# Mutating a nanobody against UPF0145 protein CMA63_01400

Target, UPF0145 protein CMA63_01400: MQPALNLMFSNTETIPGTTIVKSMGVVTGSTVRAKNVFKDIGAGLKNIVGGELKAYTELLQESRNEALYRMLSEAQSRGANAVVNVRFATSSVAGGASELLAYGTAVTVQ

Starting nanobody: QVQLQESGGGLVQAGGSLRLSCAASGNTSSIYQMGWYRQAPGKEREFVAAINRGDLFVYADSVKGRFTISRDNAKNTVYLQMNSLKPEDTAVYYCASNGNTYWGQGTQVTVSS

Predicted starting complex, target first:
């Protein structure tokens, strides 16, 4: 079982109310999704009217959570108590898959 | 100082739902992030979910897709909507602020098979 997560995280440069006293550098987490998204996209893209691709939206939300959790776990393993400048990026990879990357700076705040 | 009070626990059958609440009082302007942890008898406390003031949130793998964390900033309250409950979810659920700086007293959730 992974250790319980015990750190703060923010998309801002600092955690409000704290001071950064140490940096452990960039941490990342990523996930790759494939296949089921291609069937839905190919079947529905041209004719989507008034609706949302809910399956696609749910897949992206789950990918974000996995990427974020993995990044936070890496930061905790380095002894950080926070991650600042959290960002997400996406890209296409070979075979019709997509990657969702979470990254940020692992720090100690006090 | 911050006080955290959980509520909403109880006994529920497998497959059921519960909604936990955590109300914060005291110096609530100092709270950036709130989260939920749980501890089953004889086991270590484990992370469940966390949400910050920027509405960035994360779940443990064991609960994603079933639990939803949300926040009402006006009430200084965080919620955990627990759906599709399993006996393995039986535990005392704790609310915590800013990682683990302040803790609530816990609320028991028991899921019967």
């Amino acid at each position: 079982m992974q250790p319980a997560l015990n750190l703060m995280f923010s998309n801002t440069e600092t955690i409000p109310g704290t001071t950064i006293v140490k940096s452990m550098g960039v941490v990342t987490g990523s996930t790759v999704r494939a296949k089921n998204v291609f069937k839905d996209i190919g079947a529905g893209l041209k004719n989507i009217v008034g609706g949302e691709l809910k399956a696609y939206t749910e897949l992206l939300q789950e990918s974000r959570n996995e990427a974020l959790y993995r990044m936070l776990s890496e930061a905790q393993s380095r002894g950080a108590n926070a991650v600042v400048n959290v960002r997400f990026a996406t890209s296409s990879v070979a075979g019709g898959a997509s990657e969702l990357l979470a990254y940020g700076t692992a720090v100690t705040v006090q | 100082q911050v006080q955290l009070q959980e509520s909403g626990g109880g006994l529920v059958q497998a497959g059921g739902s519960l909604r936990l609440s955590c109300a914060a009082s005291g110096n609530t302007s100092s709270i950036y992030q709130m989260g939920w942890y749980r501890q089953a008898p004889g086991k270590e406390r484990e992370f469940v979910a966390a949400i910050n003031r920027g509405d960035l949130f994360v779940y443990a793998d064991s609960v994603k897709g079933r639990f939803t964390i949300s926040r009402d900033n006006a009430k200084n309250t965080v919620y955990l909507q627990m759906n599709s409950l399993k006996p393995e979810d039986t535990a005392v659920y704790y609310c915590a602020s800013n990682g683990n700086t302040y803790w609530g007293q816990g609320t028991q959730v028991t899921v019967s098979s």

The site combines the target's N-terminal loop region, roughly Ala4 to Pro16, with a helical face bearing Asn65, Leu68, Tyr69 and Leu72. Binder Gln33, Tyr37 and Asn52 hydrogen-bond to the loop's backbone, while several CDR2 side chains gather around target Phe9.

Nothing here is measured in a lab: all structures and outcomes are computational predictions. Numbering is sequential along each chain, with no antibody scheme. The parent is the best design so far, initially the starting nanobody.

## Trial 1: Ala50Pro/Leu56Met/Phe57Trp

This CDR2 triple mutation greatly weakens the predicted interaction. In the parent, binder Ala50 and Leu56 lie against target Phe9, Leu56 also reaches target Val86, and binder Phe57 rests on target Arg64. The variant cannot be placed reliably. Proline may distort the backbone, but no single mutation can be blamed.

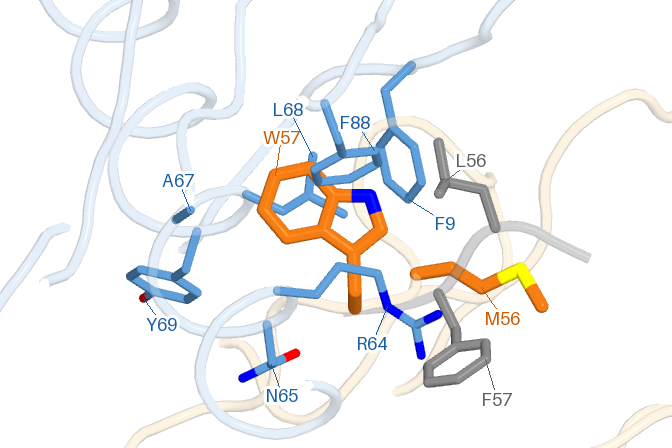
Leu56Met/Phe57Trp overlaid on the parent's pose, with old side chains gray, new ones orange and target residues, including Phe9, Arg64 and Leu68, blue. Here and below, any dashes link polar atoms that lie close in one sampled model; a bond that most other predictions lack is treated as absent in the text.

## Trial 2: Tyr32Leu

Next to the parent, Tyr32Leu is predicted to bind far worse. The CDR1 tyrosine hydrogen-bonds to target Ser10 and sits against Ile15 and Pro16. Leucine has neither the hydroxyl nor the flat ring, which may explain why no dependable complex emerges.

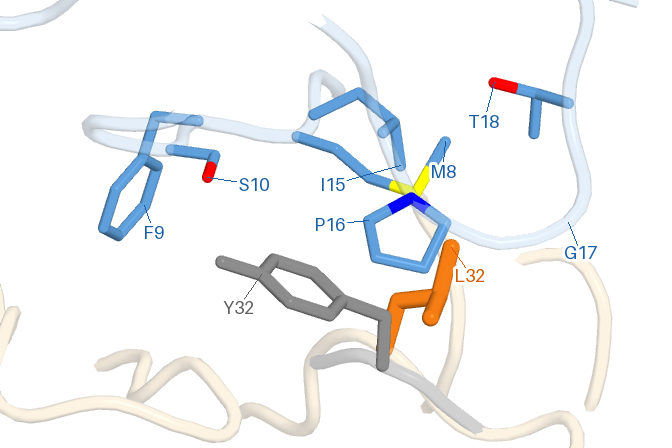
Tyr32Leu overlaid on the parent's pose, near target Ser10, Ile15 and Pro16.

## Trial 3: Asn100His

Asn100His is likely neutral for binding, and the parent stays. The CDR3 asparagine hydrogen-bonds to target Asn6. Histidine instead leans on Asn6 and bonds to the backbone of target Leu5, while binder Asp61 gains a hydrogen bond to target Gln2. The added contacts bring no evident benefit.

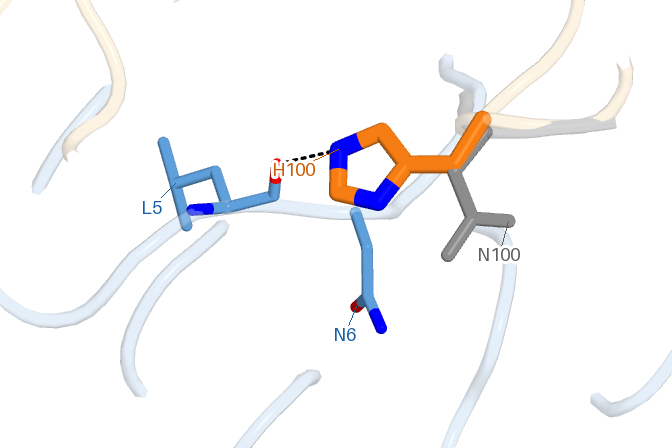
Asn100His beside target Leu5 and Asn6.

## Trial 4: Leu56Gly/Phe57Gln/Asn100His

The computed binding call for this combination is a large loss, with the binder's placement uncertain. Glycine removes the side chain that covers target Phe9 and Val86, and glutamine replaces the ring on target Arg64. Since Asn100His alone is neutral, the CDR2 mutations are the likelier cause.

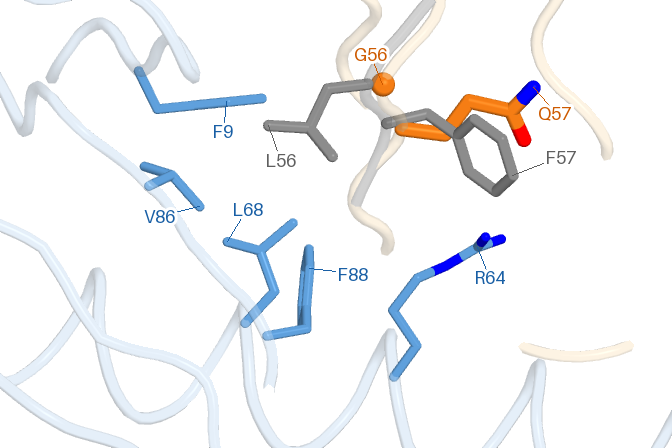
Leu56Gly/Phe57Gln overlaid on the parent's pose, near target Phe9, Arg64 and Val86.

## Trial 5: Gly99Ala

Gly99Ala sharply weakens the modelled interaction. This CDR3 glycine only grazes target Asn6 and Met8, and the variant has no trustworthy pose, so contacts explain little. The loop may need a backbone conformation that favors glycine, or lack room for a methyl group.

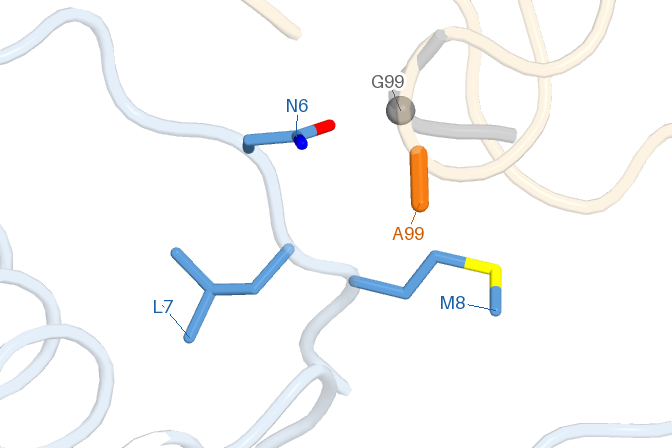
Gly99Ala overlaid on the parent's pose, near target Asn6, Leu7 and Met8.

## Trial 6: Leu56Arg

Compared with the parent, Leu56Arg is expected to bind much worse. A long, charged side chain replaces the leucine against target Phe9 and Val86, and no convincing pose remains. Burying a charge on this hydrophobic patch is probably costly.

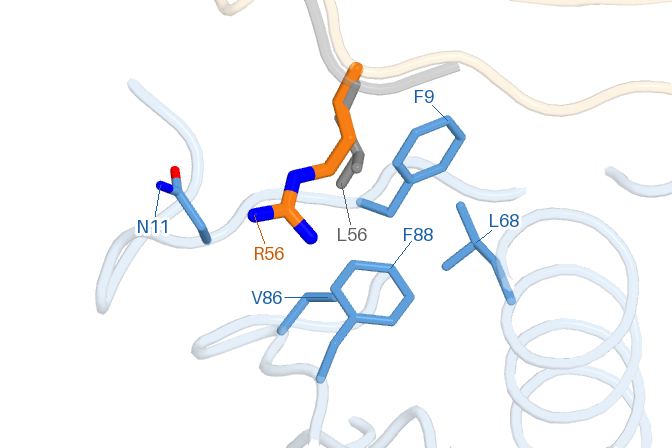
Leu56Arg overlaid on the parent's pose, near target Phe9, Val86 and Phe88.

## Trial 7: Tyr59Ile

Tyr59Ile is predicted to be strongly detrimental to binding. The CDR2 tyrosine touches target Asn65 and hydrogen-bonds to it through its own backbone. Isoleucine could in principle keep that bond, yet the variant finds no clear placement. Its branched side chain may disturb the local backbone.

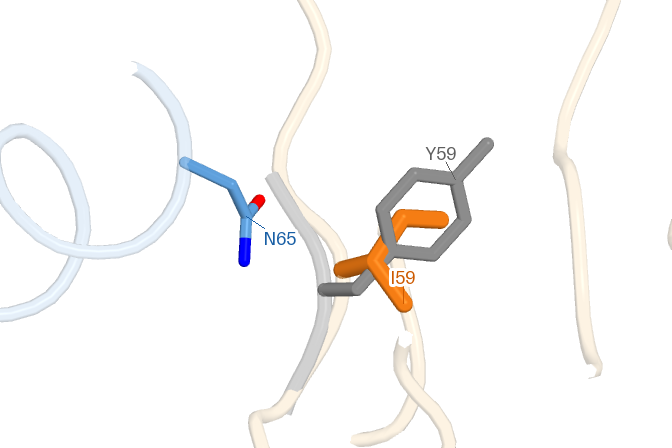
Tyr59Ile overlaid on the parent's pose, beside target Asn65.

## Trial 8: Arg53Ser/Gly99Ala/Asn100Thr

The predicted binding call for these mutations is a loss, and the binder adopts a different pose. In CDR2, Arg53 has no steady partner, whereas Ser53 brushes target Leu5. Binder Ala99 now meets target Phe9, and Thr100 trades the bond to target Asn6 for a faint touch on Asn11. The shift fits the idea that Ala99 suits the original pose poorly, though the three effects cannot be separated.

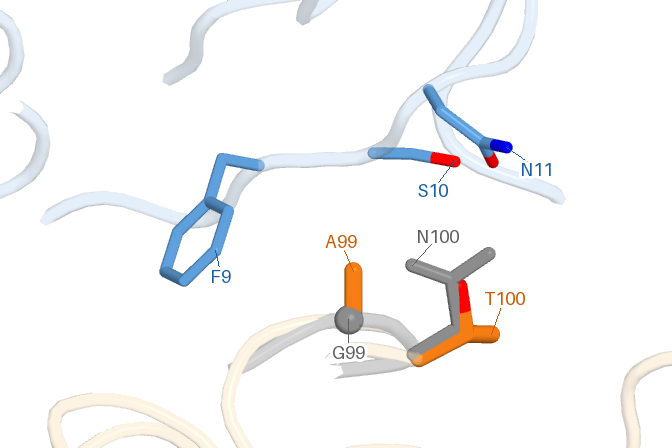
Gly99Ala/Asn100Thr near target Phe9, Ser10 and Asn11, with the parent overlaid on the new pose.

## Trial 9: Phe57Met

Phe57Met greatly weakens the computed interaction. A flexible chain replaces the ring lying on target Arg64, and the complex becomes uncertain. In this parent, the ring may offer arginine a flat face or help shape CDR2.

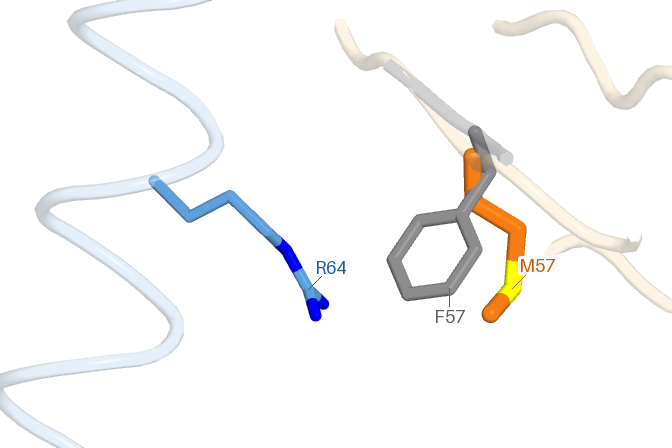
Phe57Met overlaid on the parent's pose, beside target Arg64.

## Trial 10: Val58Leu

Next to the parent, Val58Leu is predicted to bind better, and it becomes the new parent. The CDR2 valine contacts target Phe9, Leu68, Tyr69 and Leu72; leucine keeps the first three and exchanges Leu72 for Asn65. Its longer reach plausibly fills the hydrophobic junction of loop and helix more snugly. The gain comes even though binder Lys64 loses its salt bridge to target Glu66 and settles against Asn65.

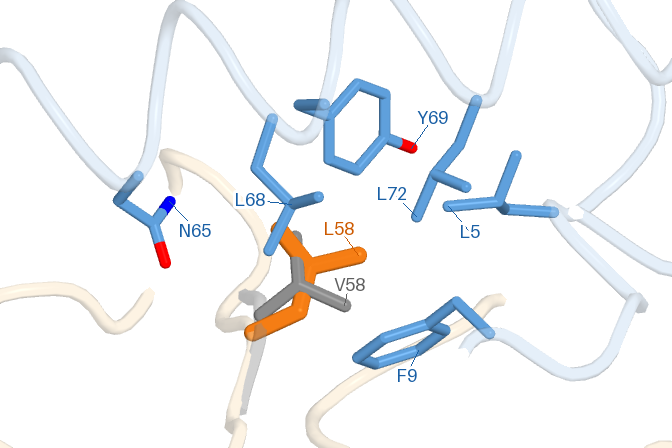
Val58Leu among target Phe9, Asn65, Leu68, Tyr69 and Leu72.

## Trial 11: Phe57Thr

Phe57Thr is expected to be highly detrimental to binding and yields no reliable pose. In the new parent, binder Phe57 only skims target Phe9, Arg64, Asn65 and Leu68. Such light contact does not explain the loss, so the ring may be supporting CDR2 itself.

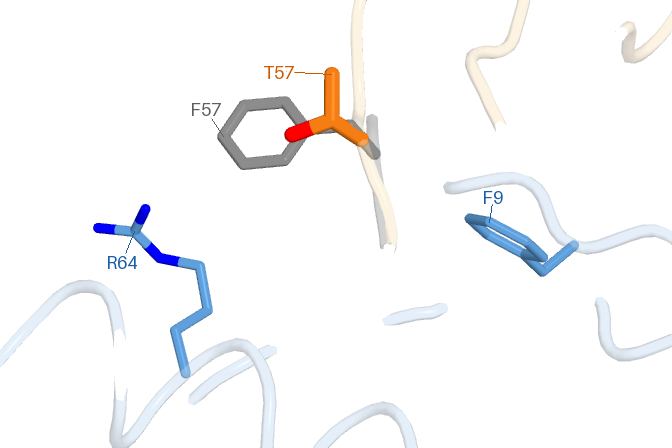
Phe57Thr overlaid on the parent's pose, near target Phe9 and Arg64.

## Trial 12: Leu56Ile/Phe57Trp/Tyr59Thr

The modelled binding call for this set is a loss. The parent's Leu56 covers target Phe9, Leu68, Val86 and Phe88, while isoleucine reaches only Phe9 and Asn11. Binder Trp57 lies against target Gln61 and Asn65. Binder Thr59 keeps the backbone bond to Asn65, but Lys64 loses its contact there. Reduced hydrophobic coverage at position 56 is one possible cause.

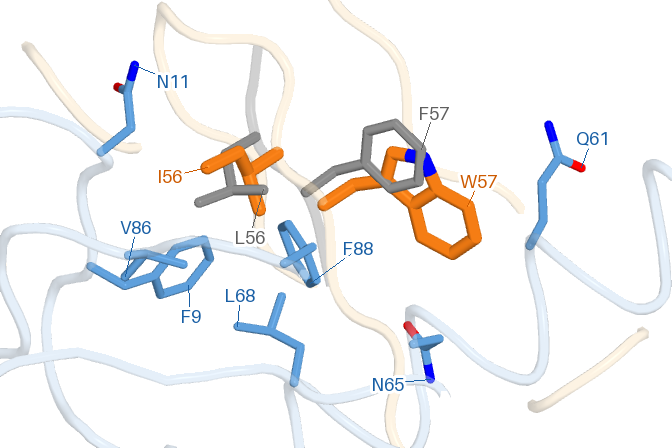
Leu56Ile/Phe57Trp near target Phe9, Asn11, Gln61 and Asn65.

## Trial 13: Asn100Thr

Asn100Thr leaves the predicted interaction essentially alone and is not kept. In this parent, binder Asn100 simply rests against target Asn6, and the similarly sized threonine does the same.

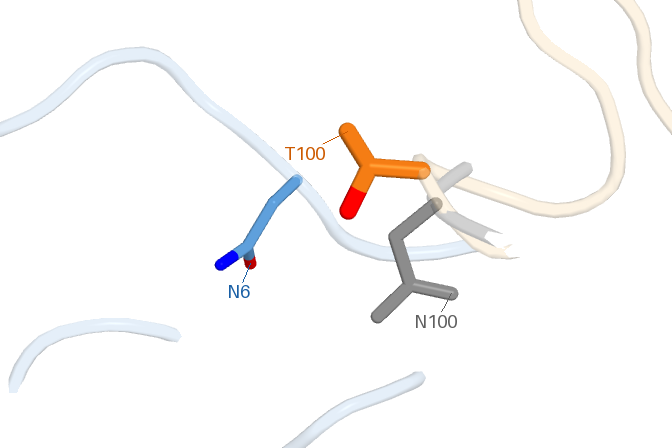
Asn100Thr beside target Asn6.

## Trial 14: Gly54Glu/Leu56Met/Phe57Thr

Compared with the parent, this variant is predicted to bind better, and all three CDR2 mutations join Val58Leu in the new parent. Binder Gly54 has no steady contact, whereas Glu54 reaches target Thr12. Binder Met56 keeps target Phe9 and Val86 and exchanges Leu68 and Phe88 for Ser10 and Asn11. Binder Thr57 makes only glancing contact, and Leu58 no longer rests on target Asn65.

Phe57Thr alone is a large loss on the same parent, so one or both companions appear to compensate, perhaps by engaging more of the target's loop.

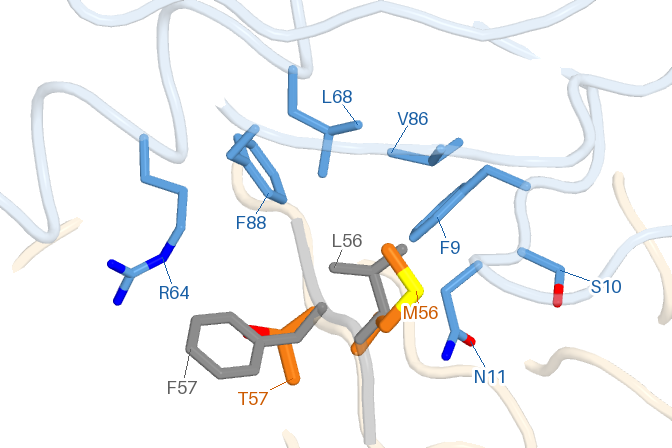
Leu56Met/Phe57Thr near target Phe9, Ser10, Asn11 and Val86.

## Trial 15: Asn100Gln

Asn100Gln is predicted to be neutral for binding, so the parent stands. The longer amide touches target Asn6 just as asparagine does, suggesting that extra reach offers little here.

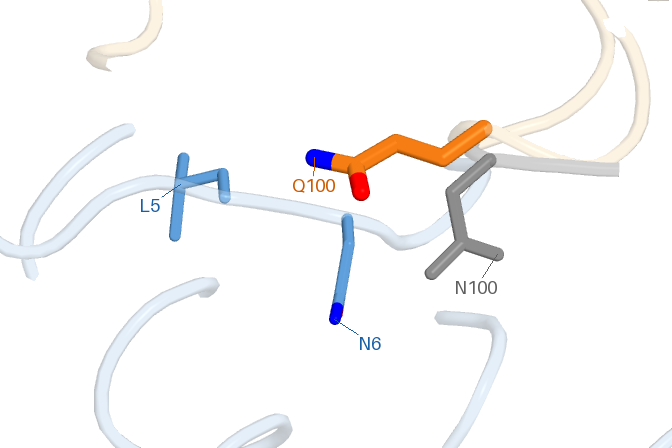
Asn100Gln beside target Leu5 and Asn6.

## Trial 16: Thr57Ser

The computed binding call for Thr57Ser is no change, and threonine stays. Both side chains merely brush target Phe9, Asn65 and Leu68, so the methyl group seems dispensable.

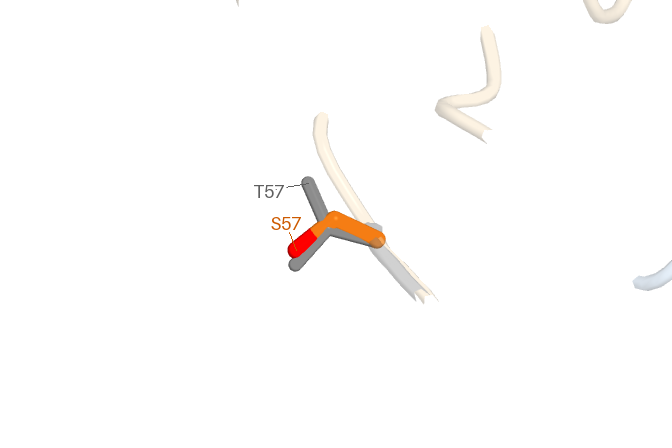
Thr57Ser, with no target residue close enough to be drawn.

## Trial 17: Glu54Asn

Glu54Asn severely weakens the predicted interaction, leaving the pose unresolved. The parent's glutamate lies against target Thr12, which the shorter, uncharged asparagine may fail to reach. Earlier parents manage with glycine here, so the dependence may be specific to the remodelled CDR2, or asparagine itself may fit poorly.

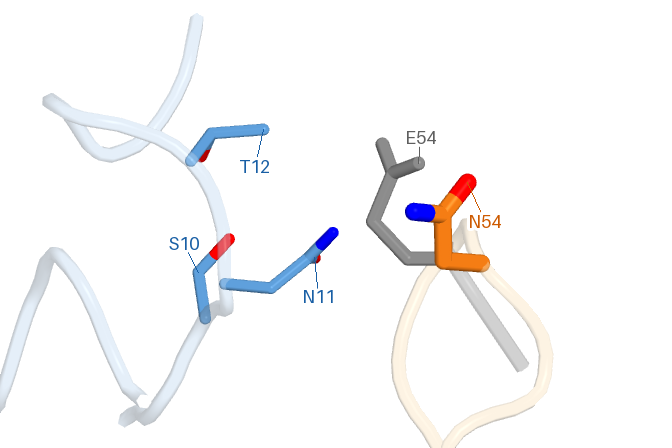
Glu54Asn overlaid on the parent's pose, near target Ser10, Asn11 and Thr12.

## Trial 18: Tyr32Phe

Next to the parent, Tyr32Phe is expected to bind far worse and has no dependable pose. Phenylalanine retains the ring that meets target Ile15 and Pro16 but lacks the hydroxyl. Together with Tyr32Leu, this suggests that the hydrogen bond to target Ser10 matters.

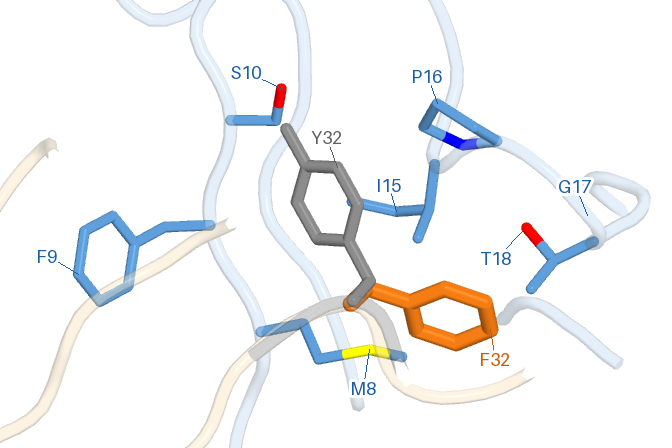
Tyr32Phe overlaid on the parent's pose, near target Ser10, Ile15 and Pro16.

## Final design: Gly54Glu/Leu56Met/Phe57Thr/Val58Leu

The best design comes from trial 14. Its interface is confidently modelled, and it is predicted to bind far better than the starting nanobody.

Final sequence: QVQLQESGGGLVQAGGSLRLSCAASGNTSSIYQMGWYRQAPGKEREFVAAINREDMTLYADSVKGRFTISRDNAKNTVYLQMNSLKPEDTAVYYCASNGNTYWGQGTQVTVSS

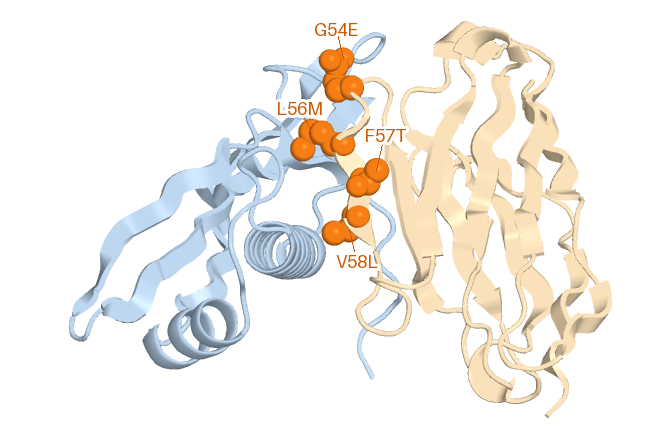
The final complex, with the target pale blue, the binder pale orange and the side chains that differ from the start as orange spheres.

## What this target wants

The predictions favor a binder that surrounds target Phe9 and hydrogen-bonds along the N-terminal loop. Binder Gln33, Tyr37 and Asn52 bond to that backbone, while Phe47, Ala50 and Asn98 add packing, though none is tested alone. Position 32 favors tyrosine, hydroxyl included.

In CDR2, the predictions prefer leucine over valine at 58, against the helix, and a hydrophobic leucine or methionine at 56. Tyr59 is best retained beside target Asn65. Position 57 depends on context: it favors phenylalanine alongside Gly54 and Leu56, but accepts threonine or serine in the preferred combination with Glu54 and Met56. In CDR3, position 100 tolerates histidine, threonine and glutamine without gain.

The changes predicted to be worth avoiding are leucine or phenylalanine at 32, Glu54Asn, arginine at 56, isoleucine at 59, alanine in place of Gly99, and removing the Phe57 ring on its own.